# A helical minibinder against a DUF1652 protein

The surface covered by this 71-residue minibinder is formed mainly by two helices of its target, a DUF1652 domain-containing protein from Gammaproteobacteria. Aliphatic side chains mingle there with polar and charged ones.

Target sequence: MFLSPLEIQNIIEQSFLPAVCTCSMEADQSLTIRVCDCMTGKVDLVATHIPVWTLDSPHAIASLVADMRLEIEAHKGVHPTFYS

Starting binder: SSPAVIATLIYVRVFLALGEEMAEKYDEVIKKGVTEEEMEELNRLKVKALMTGDFRELREYIEKLAKEKAQ

This is the structural model for those sequences.
């Protein structure tokens, strides 16, 4: 077992600081990740349906965070949904 | 465990700063195998880079190891 779901959620949330990130797990064991601008409070991105079991290595987590940061940069102020 | 969480967080922060190309080189170096001394130096340079914001030494060392292990 790589990391627990709670540990994975904490790492994702910390990886977006200083932006406010809320990472919650749904009943189907998928993650919903909301990233908000700390200055404006606007939601920069909501990622849904991220299967937690695919986040089974440091690289998998890093790739997800990197992809989300690229999406935020490209579409700041829009609430897109994407799947990993 | 707390050590695995810290190591993962460090990896993620370094990955974001290095960019995809350098991160892939790092992963390839690890996959080919590193000595305990090489791993200790990599860890030292990762922490130093995060503390200072200067990733030049880390990038240079990864490149050096990548070249050495490609031969």
């Amino acid at each position: 077992m790589f990391l627990s779901p709670l540990e994975i959620q904490n790492i994702i949330e910390q990886s977006f600081l200083p932006a406010v990130c809320t990472c919650s797990m749904e009943a189907d064991q998928s993650l919903t990740i909301r990233v908000c601008d700390c200055m404006t409070g606007k939601v920069d991105l909501v990622a849904t349906h991220i299967p937690v079991w695919t986040l089974d290595s440091p690289h998998a987590i890093a790739s997800l965070v990197a992809d989300m940061r690229l999406e935020i940069e490209a579409h700041k102020g829009v609430h897109p949904t994407f799947y990993s | 465990s707390s050590p695995a969480v810290i190591a993962t967080l460090i990896y993620v922060r370094v990955f974001l700063a290095l960019g995809e190309e350098m991160a892939e080189k790092y992963d390839e170096v690890i996959k080919k195998g590193v000595t305990e001394e090489e791993m200790e130096e990599l860890n030292r340079l990762k922490v130093k880079a995060l503390m200072t914001g200067d990733f030049r030494e880390l990038r240079e060392y990864i490149e050096k190891l990548a070249k050495e292990k490609a031969q």

The binder's first helix lies against target Leu3, Glu7, Ile11 and Gln14 on one side and the stretch from Pro58 to Arg69 on the other. All structures and binding effects described here are computed, not measured. Each variant is made from, and compared with, the best design so far, called the incumbent.

## 1. Phe15Tyr and Glu20Lys

Binder Phe15 rests on target His59 and Ala62, while Glu20 has no lasting contact. The double mutant is predicted to bind more avidly than the starting design and becomes the incumbent. Tyr15 meets target Ala62, Ser63 and Ala66, and Lys20 stays free. A hydroxyl-bearing ring may suit this partly polar patch, but neither substitution is tested alone.

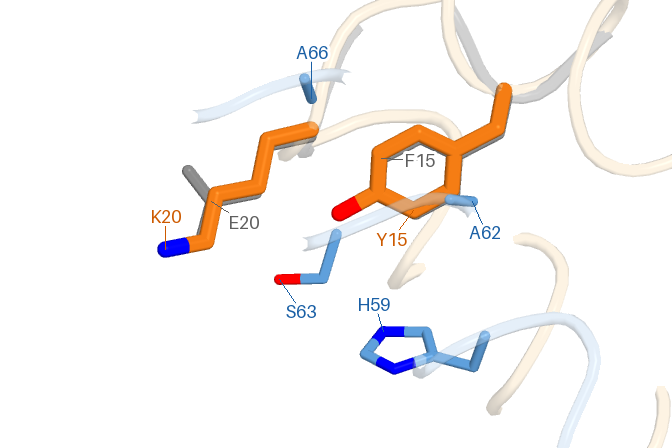
Phe15Tyr and Glu20Lys, with old side chains gray, new ones orange, and target His59, Ala62, Ser63 and Ala66 blue. Dashes in these pictures mark polar contacts in a single prediction; some don't hold up in repeat predictions, and the text doesn't count them.

## 2. Tyr15Ser

Binder Tyr15 covers target Ala62, Ser63 and Ala66. Following Tyr15Ser, the modelled complex is less stable. Serine only grazes Ala62, and binder Leu9 leaves target Ile11. A hydroxyl without the ring's reach is apparently insufficient.

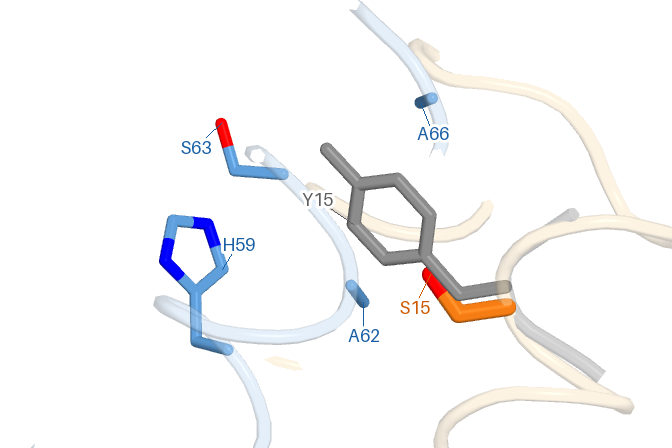
Tyr15Ser beside target His59, Ala62, Ser63 and Ala66.

## 3. Glu24Thr

Glu24, in the binder's second helix, brushes target His59. With Glu24Thr in place, the target is expected to be engaged about as well as by the incumbent, which stays. Threonine finds no steady partner, so the original touch probably contributes little.

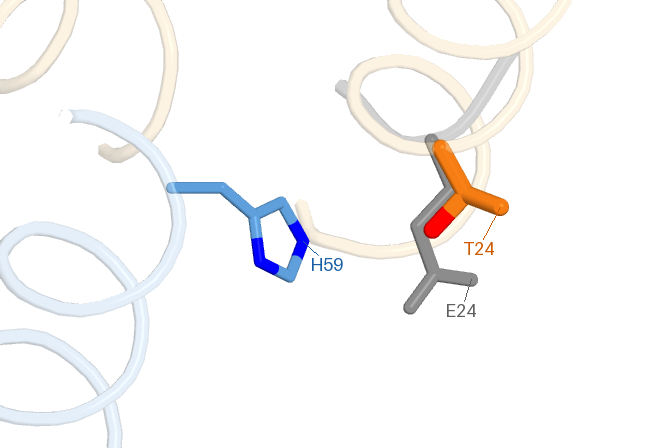
Glu24Thr beside target His59.

## 4. Tyr15Ile

Isoleucine replaces the binder ring lying over target Ala62, Ser63 and Ala66. Predicted binding goes down sharply. No reliable bound arrangement emerges, so contacts cannot explain the loss, although a branched aliphatic group may be a poor stand-in for a flat ring.

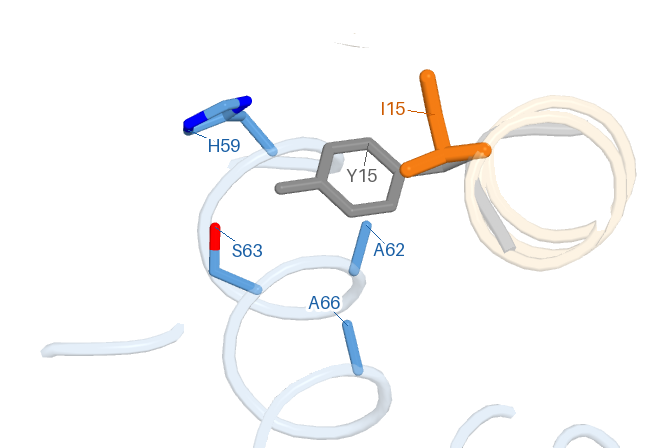
Tyr15Ile with target His59, Ala62, Ser63 and Ala66.

## 5. Leu50Val

Leu50, in the binder's third helix, makes no sustained contact with the target. The Leu50Val mutant is predicted to bind far more avidly and becomes the incumbent.

Val50 also stays off the target, but contacts shift elsewhere. Binder Arg13 hydrogen-bonds to the backbone of target Gln14 while approaching the like charge of target Arg69. Binder Glu24 hydrogen-bonds to target His59, and binder Val12 leaves target Ile61. The smaller side chain may act indirectly, by changing how the binder's helices settle together.

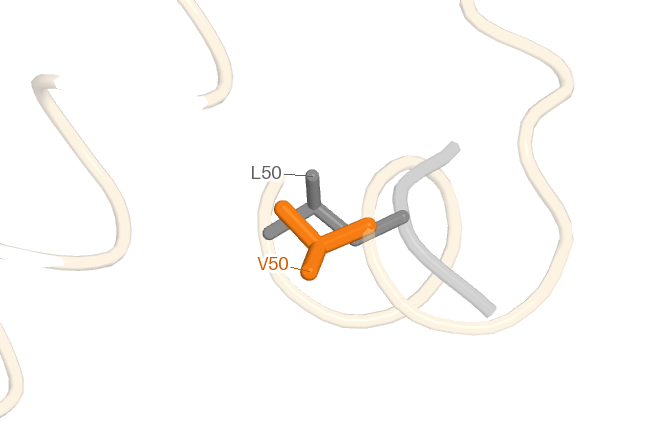
Leu50Val, with no target residue near enough to draw.

## 6. Val5Phe

Val5, early in the binder's first helix, sits against target Glu7 and Ile11. Following Val5Phe, the computed complex is less stable. The ring keeps both partners and adds target Asn10, and binder Val12 regains target Ile61, but binder Arg13 loses its hydrogen bond. The added bulk may displace the helix.

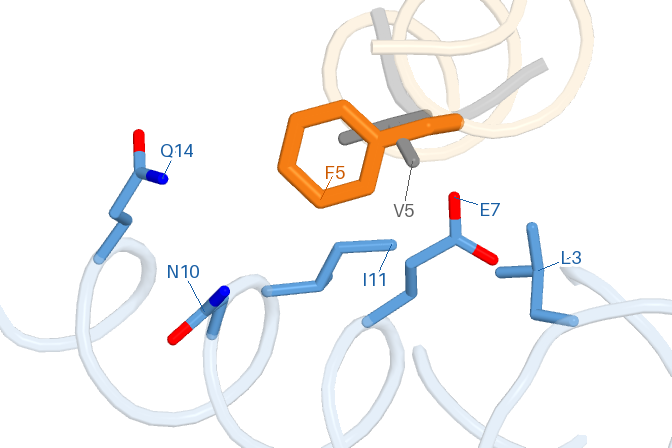
Val5Phe among target Leu3, Glu7, Asn10, Ile11 and Gln14.

## 7. Tyr11Phe and Leu16Arg

Binder Tyr11 lies on target Pro58, His59 and Ala62, and binder Leu16 on target Val65, Ala66 and Arg69. With both substitutions in place, predicted engagement is far worse than the incumbent's.

Phe11 retains the tyrosine's partners, whereas Arg16 keeps only Arg69, bringing positive charges together. Binder Arg13 and Glu24 lose their hydrogen bonds, though some new packing appears elsewhere. Repulsion and lost nonpolar contact are plausible causes, but the missing hydroxyl may also matter.

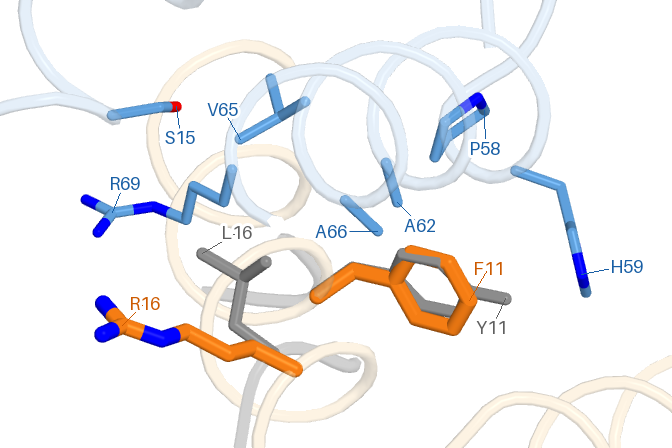
Tyr11Phe and Leu16Arg facing target Pro58, His59, Ala62, Val65, Ala66 and Arg69.

## 8. Ala7Thr and Val12Leu

Binder Ala7 has no regular target partner, while Val12 meets target Ala62 in the middle of the interface. Computed binding goes down steeply for this pair. Thr7 remains free, and Leu12 reaches target Ser15 and Val65 as well as Ala62, but binder Leu9 and Arg13 both release target Gln14. The longer leucine may wedge the helices apart, though threonine, a weaker helix former than alanine, could contribute.

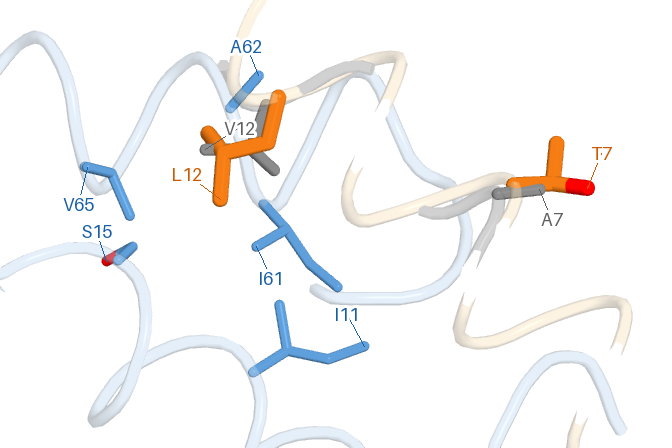
Ala7Thr and Val12Leu with target Ile11, Ser15, Ile61, Ala62 and Val65.

## 9. Ser2Asn

Ser2, in the binder's opening loop, lightly touches target Glu7. The Ser2Asn mutant is expected to bind much as the incumbent does and is not retained. Asparagine hydrogen-bonds to Glu7, but competition from water probably leaves little net gain.

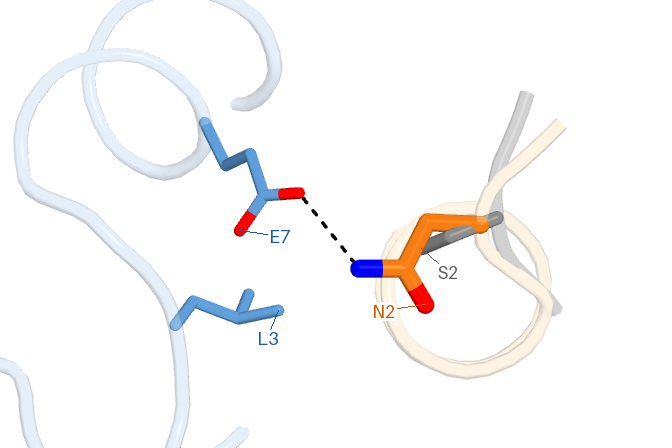
Ser2Asn near target Leu3 and Glu7.

## 10. Leu9Tyr and Tyr11Met

Binder Leu9 contacts target Ile11 and Gln14, and binder Tyr11 spans target Pro58, His59 and Ala62. Following both substitutions, the modelled complex is less stable. Tyr9 keeps only Gln14, and Met11 only Pro58. Binder Thr8 and Val12 gain packing, but the Arg13 hydrogen bond disappears. Reduced coverage at either substituted position could be responsible.

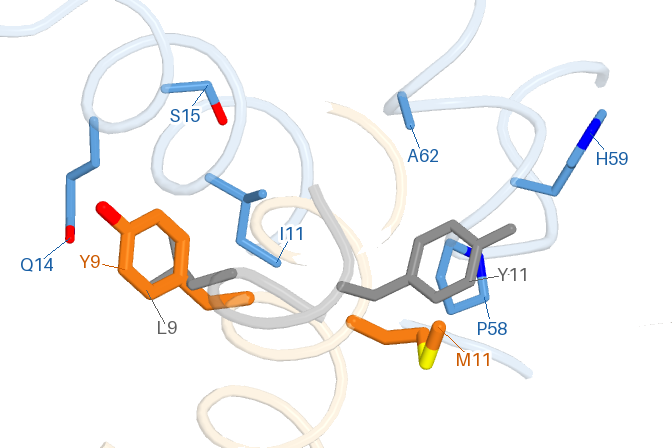
Leu9Tyr and Tyr11Met with target Ile11, Gln14, Pro58, His59 and Ala62.

## 11. Tyr11Leu

Here the binder ring over target Pro58, His59 and Ala62 is replaced alone. With Tyr11Leu in place, the target is predicted to be engaged far worse. Leucine holds only Pro58. Binder Tyr15 exchanges its contact with target Ser63 for a hydrogen bond to His59, Val12 gains packing, and Arg13 loses its bond. These adjustments seemingly cannot replace a broad aromatic face.

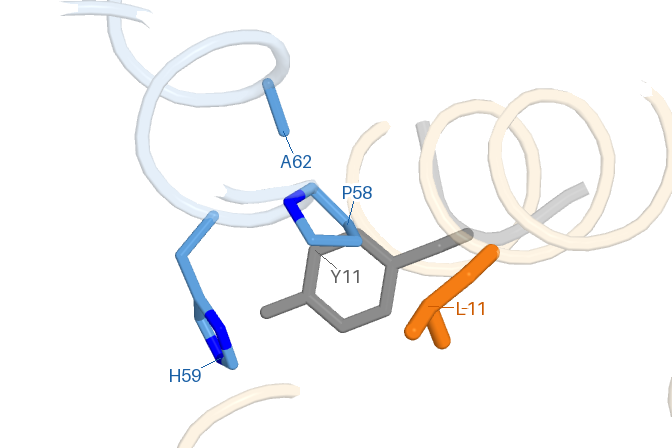
Tyr11Leu against target Pro58, His59 and Ala62.

## 12. Leu16Trp

Binder Leu16 nestles against target Val65, Ala66 and Arg69. With tryptophan there, predicted binding falls a long way. The indole extends to target Leu70 and Glu73 but abandons Val65, and binder Glu24 loses its bond to target His59. The ring is probably too large for leucine's place.

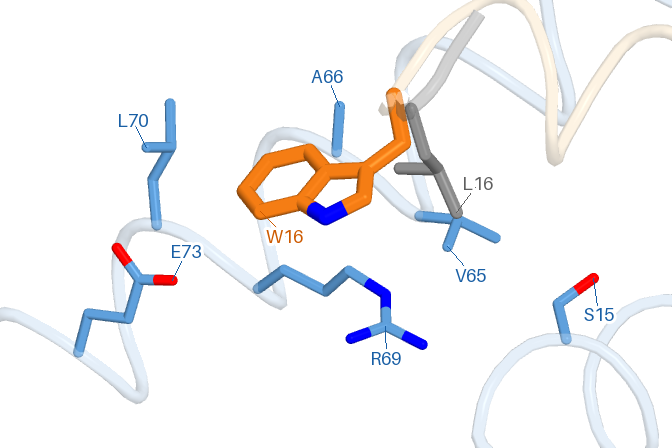
Leu16Trp among target Val65, Ala66, Arg69, Leu70 and Glu73.

## 13. Asp27Leu

Asp27, in the binder's second helix, skims target His59. The Asp27Leu mutant is expected to bind more avidly and becomes the incumbent.

Leu27 itself has no persistent target contact. However, binder Arg13 adds a hydrogen bond to the backbone of target Leu17, and binder Lys20 settles on target His59. Binder Glu24 and Tyr15 release target His59 and Ser63, respectively. Leucine favors helices more than aspartate does and may adjust the binder's fit through its fold.

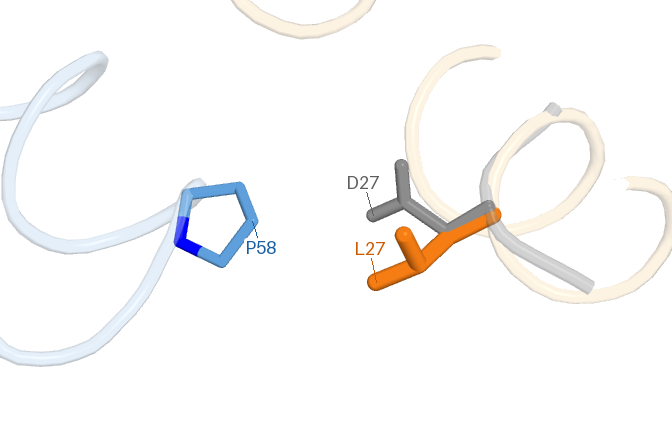
Asp27Leu near target Pro58, with the old binder superimposed on the new pose.

## 14. Leu27Ser and Glu36Lys

Neither binder Leu27 nor Glu36, in the third helix, holds on to the target. Following these substitutions, the computed complex is much less stable. The new residues also lack steady target partners, so contacts offer no explanation. Serine may weaken the second helix, or the charge reversal may be unfavorable.

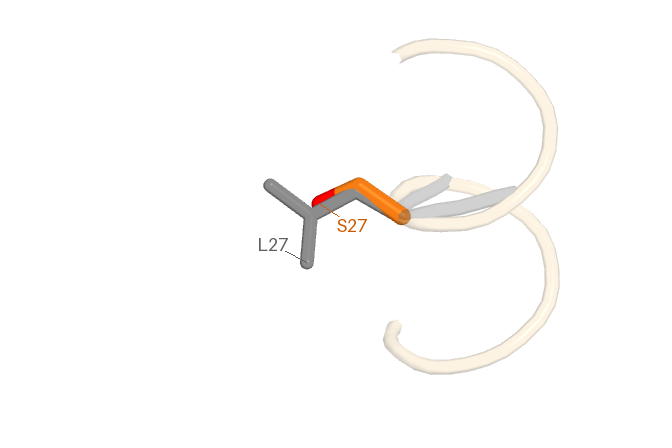
Leu27Ser, with the old binder overlaid on the new pose and no target residue close enough to show.

## 15. Arg13Met and Leu16Ile

Binder Arg13 bonds to the target backbone at Gln14 and Leu17, touches Ser15 and lies near Arg69. Binder Leu16 contacts target Val65, Ala66 and Arg69. With both replaced, predicted engagement is about equal to that of the incumbent, which is kept.

Met13 retains Ser15, Ile16 retains Val65 and Arg69, and binder Val12 gains target Ile61 and Val65. Relief of charge repulsion and the new packing may offset the lost hydrogen bonds.

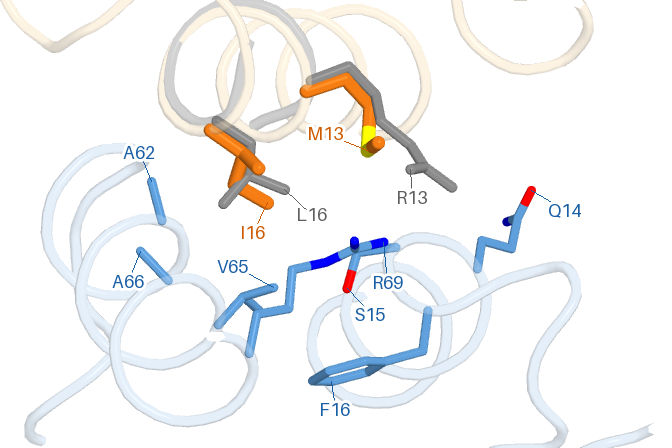
Arg13Met and Leu16Ile with target Gln14, Ser15, Val65, Ala66 and Arg69.

## 16. Val12Tyr

Binder Val12 faces target Ala62. For Val12Tyr, modelled binding drops severely. The binder cannot be placed with confidence, so its new contacts are unknown. A large ring probably lacks room at this central position.

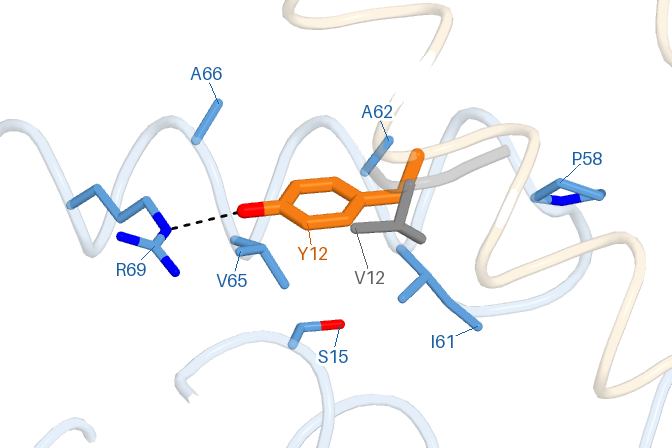
Val12Tyr with target Ser15, Pro58, Ile61, Ala62 and Val65.

## 17. Val12Ile

Isoleucine adds a carbon to the same binder valine opposite target Ala62. The Val12Ile mutant is predicted to bind about as avidly as the incumbent and is not carried forward. Ile12 keeps Ala62 and adds target Ile61. Its valine-like branching next to the backbone may preserve the fit.

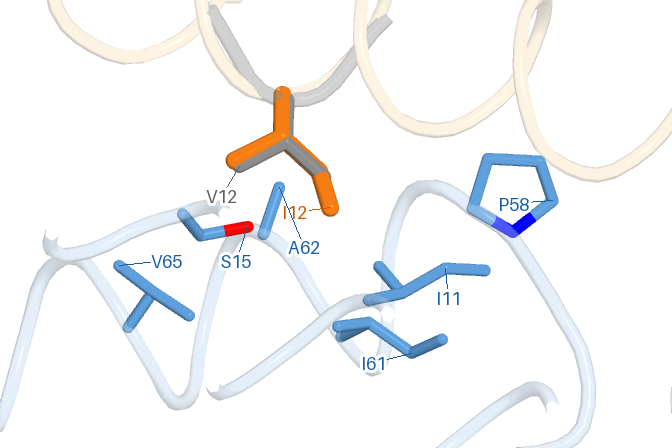
Val12Ile among target Ile11, Ser15, Pro58, Ile61, Ala62 and Val65.

## The resulting design

The best design carries Phe15Tyr, Glu20Lys, Asp27Leu and Leu50Val, and is predicted to bind far better than the start, through a confidently modelled interface.

Final binder: SSPAVIATLIYVRVYLALGKEMAEKYLEVIKKGVTEEEMEELNRLKVKAVMTGDFRELREYIEKLAKEKAQ

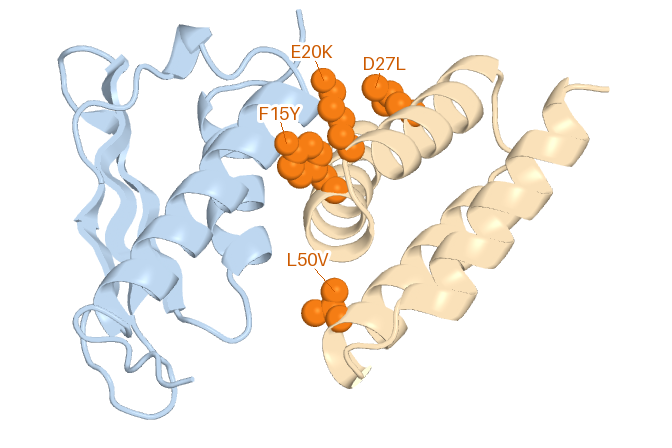
The final complex, with the target pale blue, the binder pale orange, and side chains that differ from the start as orange spheres.

## What this target wants

The predictions favor a largely nonpolar helical face with closely matched side-chain sizes. Binder Val5, Thr8 and Leu9 gather around target Ile11, and phenylalanine at position 5 is disfavored. Binder positions 11 and 15 do best with tyrosine, near target His59 and Ala62, and every variant lacking either ring fares worse.

Binder position 12 suits valine or isoleucine. Tyrosine is best avoided there, and possibly leucine. Position 16 suits leucine, and probably isoleucine, against target Val65 and Arg69, whereas tryptophan is disfavored and arginine is suspect. Binder Arg13 supplies hydrogen bonds to the target backbone but appears replaceable.

Away from this face, the predictions favor binder Leu27 and Val50, although neither steadily touches the target. Supporting helices therefore deserve attention, and an added contact alone is no assurance of better predicted binding.